Mutations in a nanobody against a Sulfurospirillum solute-binding protein

Target sequence: MKNFFFLVIFFCFGYAQELHIYTEELPPYNYTKNGEIVGVSTVFLQHIMKEYGEELKKGDIRIGSWSRGYEEALKDKKSMIYSTARTKEREKLFAWVGPIDQLIIGVIAKKSKNIKITSPKELNSYKIGTLHRTAAEQLLREVGVDEKNLDRFANIKSQLKKLETDRVDLVAFGYEGMKFFQRELGIDTQKYELVYVLKKADLYYAFHKHTDKKFIEDLNKIVQKLHQSKEYSVKAIKESCGL

Starting nanobody (VHH) sequence: QVQLVESGGGSVQAGGSLRLSCAASGNISSLKVMGWFRQAPGKEREGVAALLLSVGSTYYADSVKGRFTVSLDNAKNTVYLQMNSLKPEDTALYYCAAGSRLRGLLGLSPSDVKYWGQGTQVTVSA

The target was a solute-binding protein family 3/N-terminal domain-containing protein from an unclassified Sulfurospirillum, possibly a single domain of it. Residues are numbered sequentially along each chain, not by an antibody scheme. All structures and changes in binding described here were predicted, and none was measured.

The site was mostly helical. In the starting model, the nanobody's CDR2 lay against target E51, Y52 and the stretch from K214 to K225. CDR3 reached target F10, F13, Q17, Y52, G53 and E55, while K32 of CDR1 formed a salt bridge with target E51.

Step 1. The mutations were L to R at position 106 and L to R at position 108, both in CDR3. Predicted affinity was lower than for the starting design, which was kept. Both leucines had packed against target F13, and L108 also against F10. R106 only grazed target Y52, and R108 found no stable partner. The pose moved, and binder R101 lost its salt bridge to target E55. Charged side chains were probably a poor substitute for leucine on this aromatic patch.

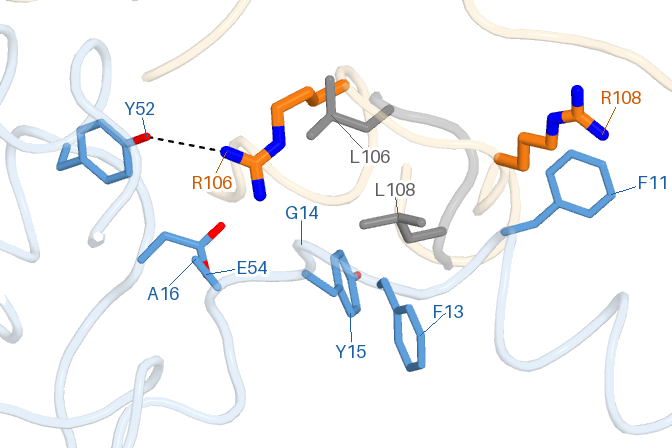
L to R at positions 106 and 108 near target F11, F13 and Y52, with old side chains gray, new ones orange and target residues blue. These views use one predicted model apiece and draw its polar contacts as dashes; only those that persist from model to model count as bonds in the text.

Step 2. S to F at position 54 (CDR2) and L to V at position 106 (CDR3) gave a higher predicted affinity, and this became the best design so far. S54 had touched target E51 and hydrogen-bonded to its backbone. F54 gave up that bond but packed against target E51, I222, K225 and L226, keeping a backbone hydrogen bond to K225. V106 lost the leucine's contact with target F13. As the pose shifted, the binder also lost the R101 salt bridge to target E55 and the R103 hydrogen bond to target Q17. Burying the ring among nonpolar side chains plausibly outweighed these losses, though neither mutation was tested alone.

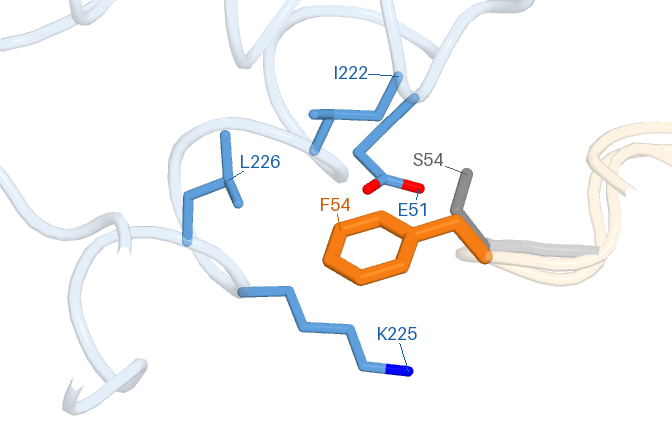
S to F at position 54, with target E51, I222, K225 and L226.

Step 3. With L to E at position 102 and G to F at position 104, both in CDR3, predicted affinity fell below that of the best design so far. E102 still lay against target Y52, but the backbone hydrogen bond to target G53 was gone and the pose had moved. F104 reached target Y52 and F215, where glycine had made no lasting contact. The added packing may not have paid for the lost bond and a charge beside an aromatic ring.

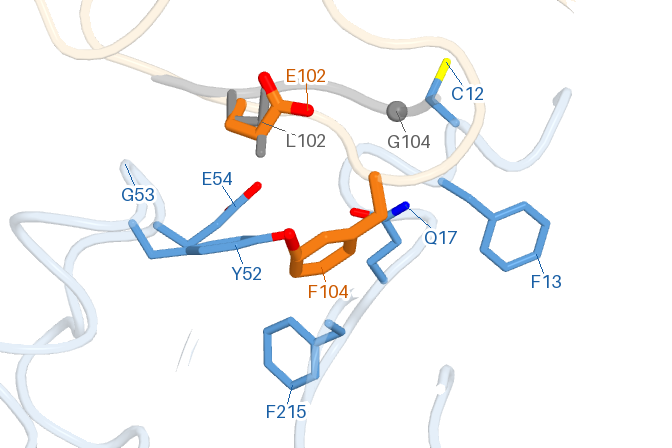
L to E at position 102 and G to F at position 104, with target Y52, G53 and F215.

Step 4. Y to L at position 59 (CDR2) came with L to Y at position 105 (CDR3), and predicted affinity was lower. L59 kept the packing on target K214 but, lacking a hydroxyl, lost the hydrogen bond to target D218. The pose shifted, and neither residue at position 105 held a contact. The missing bond was the likeliest cause.

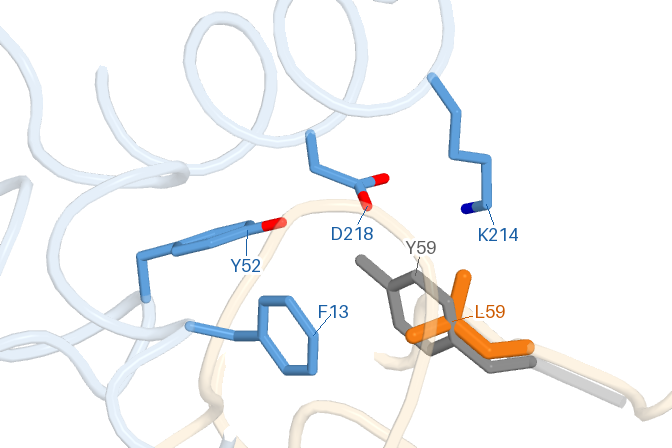
Y to L at position 59, with target K214 and D218.

Step 5. L to P at position 52 and S to G at position 57, both in CDR2, lowered predicted affinity sharply. Binder L52 had packed against target Y52, and S57 had hydrogen-bonded to target D218. The variant could not be placed reliably, so its contacts were unknown. Proline restricts the backbone and glycine has no hydroxyl, so either could have unsettled the loop.

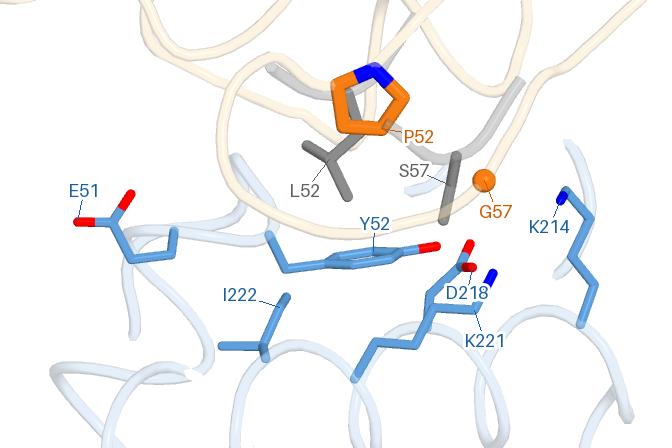
L to P at position 52 and S to G at position 57, laid onto the earlier design's pose, with target Y52 and D218.

Step 6. The same CDR2 sites received L to S at position 52 and S to W at position 57. Predicted affinity was far lower, and no dependable pose emerged. Serine offered little surface to target Y52, and tryptophan may have been too bulky for the place beside target D218.

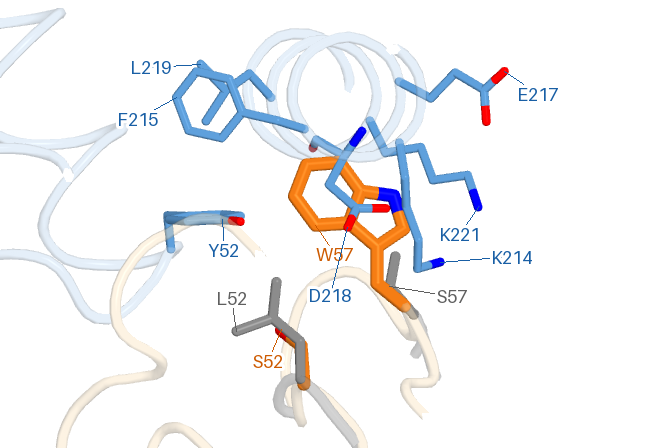
L to S at position 52 and S to W at position 57, laid onto the earlier design's pose, with target Y52, D218 and K221.

Step 7. F to K at position 54 and T to D at position 58, both in CDR2, brought a large drop in predicted affinity and left the pose uncertain. Lysine replaced the ring that had packed on target I222 and L226, and would have put a positive charge near target K225. T58 had bonded to target K214 through its backbone, which aspartate could in principle also do, so position 54 seemed the likelier cause.

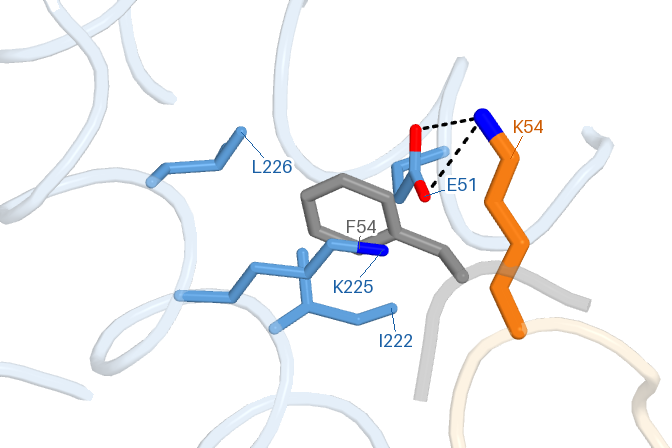
F to K at position 54, with target E51, I222, K225 and L226.

Step 8. After F to D at position 54 (CDR2) and R to A at position 103 (CDR3), predicted affinity was much lower. The model gave no trustworthy placement. R103 had no stable contact to lose, whereas aspartate would have removed the ring's packing and set a negative charge near target E51.

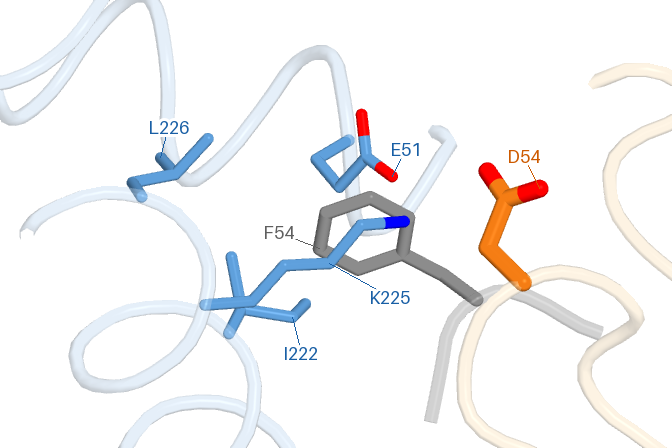
F to D at position 54, with target E51, I222, K225 and L226.

Step 9. F to N at position 54 (CDR2) was paired with G to E at position 104 (CDR3). Predicted affinity dropped steeply, with no reliable pose. Asparagine is neutral, so the loss of the ring's contact with target I222 and L226 may have mattered more than charge. G104 had held no contact, but glutamate could have altered the loop.

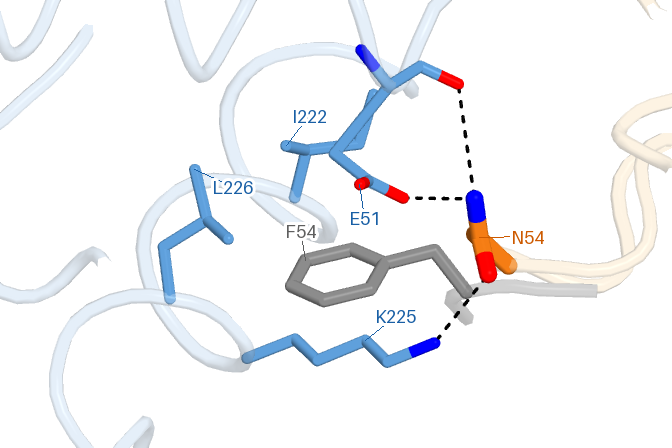
F to N at position 54, with target E51, I222, K225 and L226.

Step 10. L to V at position 52 (CDR2) and R to G at position 101 (CDR3) left predicted affinity far lower. Where leucine had packed on target Y52, the shorter valine only brushed target E51 and Y52. Position 101 skimmed target G53 both before and after. The pose shifted, and binder Y59 gained packing and a hydrogen bond with target Y52. Leucine's reach probably mattered, though the contacts did not fully explain so large a loss.

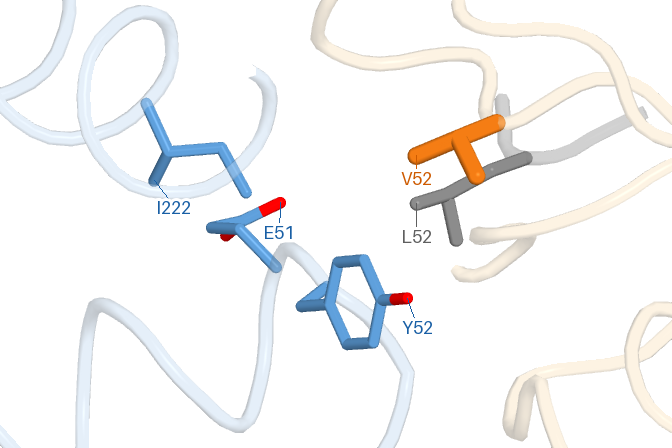
L to V at position 52, with target E51, Y52 and I222.

Step 11. The mutations were F to Q at position 54 (CDR2) and L to Y at position 105 (CDR3). Predicted affinity was much lower, and the binder had no well-defined position. L105 had made no stable contact, and the step 4 variant had kept a pose with Y105. This pointed to the loss of the ring against target I222 and L226.

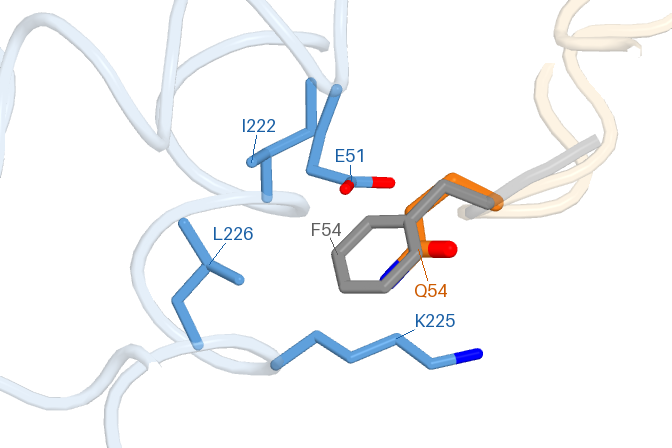
F to Q at position 54, with target E51, I222, K225 and L226.

Step 12. Combining F to K at position 54 (CDR2) with L to H at position 102 (CDR3) cut predicted affinity heavily. No pose could be trusted. Both the ring on target I222 and L226 and the leucine on target Y52 had given way to more polar residues, and their effects could not be separated.

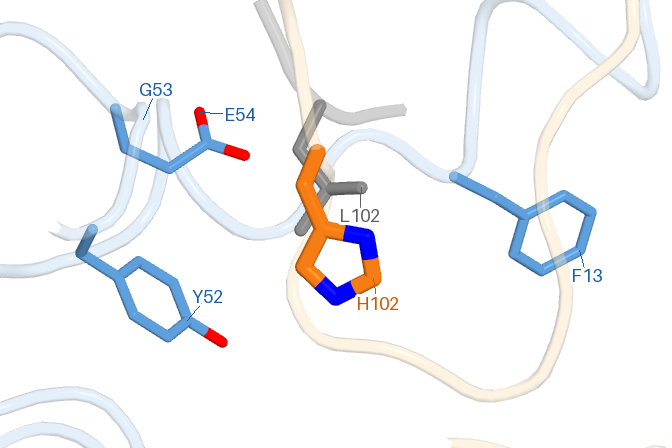
L to H at position 102, with target F13, Y52, G53 and E54.

Step 13. For F to R at position 54 (CDR2) with L to F at position 102 (CDR3), predicted affinity was far lower and the placement unreliable. Phenylalanine kept position 102 hydrophobic, though its bulk might have disturbed the backbone bond to target G53. Arginine, like lysine, probably suited the surface around target I222 and K225 poorly.

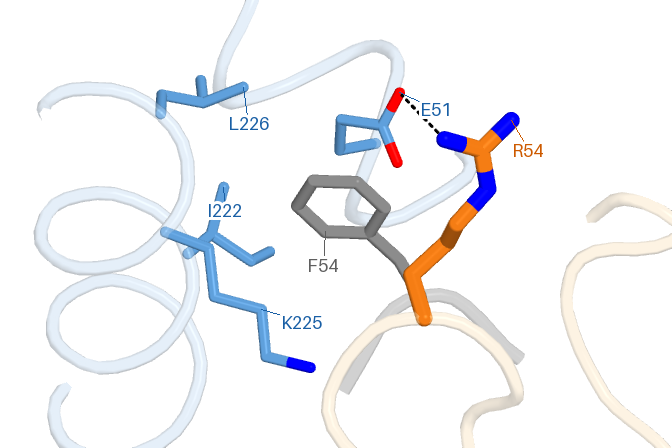
F to R at position 54, with target E51, I222, K225 and L226.

Step 14. F to Q at position 54 (CDR2) and R to T at position 101 (CDR3) produced a large fall in predicted affinity, without a credible pose. R101 had only grazed target G53, so the loss of F54's broad packing was the more plausible explanation.

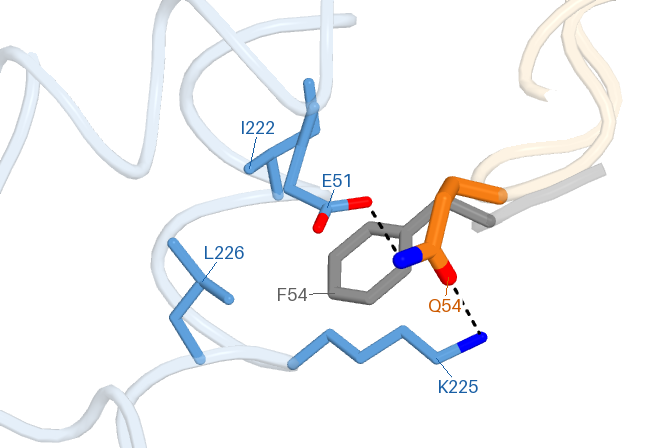
F to Q at position 54, with target E51, I222, K225 and L226.

Step 15. With R to K at position 103 and G to A at position 104, both in CDR3, predicted affinity was higher, and the variant replaced step 2 as the best design so far. R103 had lacked a stable partner. In the shifted pose, K103 packed against target Q17 and made a backbone hydrogen bond to target E54. A104, like glycine, held no contact, but it may have stiffened the loop. Either mutation could have contributed.

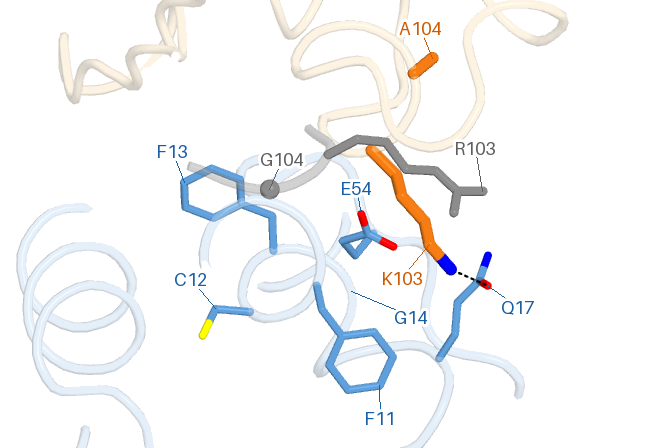
R to K at position 103 and G to A at position 104, with target F13, Q17 and E54.

Step 16. F to L at position 54 and S to H at position 57, both in CDR2, put predicted affinity far below that of the step 15 design. The pose could not be established. Leucine is hydrophobic but may not have matched the ring's fit against target I222 and L226, and histidine may have been too large to preserve serine's hydrogen bond to target D218.

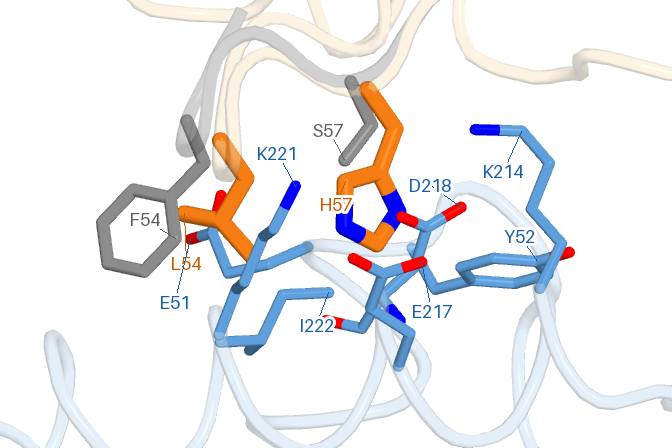
F to L at position 54 and S to H at position 57, laid onto the earlier design's pose, with target E51, D218 and I222.

The step 15 design was the best overall, carrying F54, K103, A104 and V106. Its interface was modelled with confidence, and its predicted affinity was far higher than at the start.

Final sequence: QVQLVESGGGSVQAGGSLRLSCAASGNISSLKVMGWFRQAPGKEREGVAALLLFVGSTYYADSVKGRFTVSLDNAKNTVYLQMNSLKPEDTALYYCAAGSRLKALVGLSPSDVKYWGQGTQVTVSA

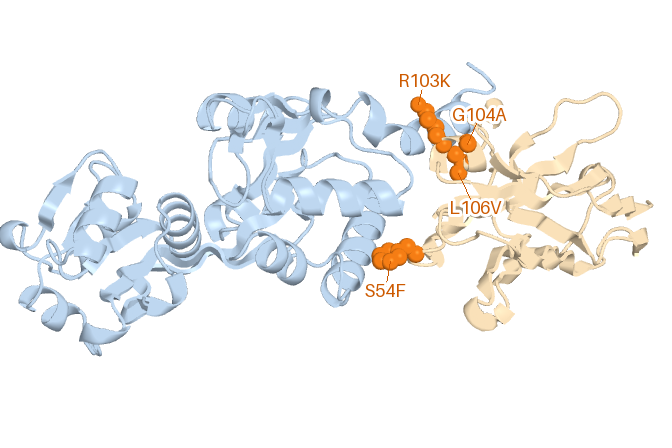
The final complex, with the target pale blue, the binder pale orange and side chains that differ from the start as orange spheres.

The predictions favored an interface centered on CDR2, with phenylalanine at binder position 54 against target E51, I222, K225 and L226. Serine had supported a pose there, but every variant with K, R, D, N, Q or L lost it, always alongside another mutation. Binder position 52 appeared to need leucine's reach to target Y52. Small, polar S57 and the hydroxyl-bearing Y59 suited target D218. Binder K32 on target E51, V55 on target K221 and I222, and the T58 backbone on target K214 completed this side.

In CDR3, the predictions favored L102 on target Y52 with its backbone bonded to G53, and K103, alongside a small A104, against target Q17 and E54. Nonpolar V106 and L108 covered target F10, F11 and F13 in the final model. They argued against charges at positions 54, 102, 106 and 108, a shorter side chain at 52, and either bulk or loss of the hydroxyl at 57, although each of these was seen only in paired mutations.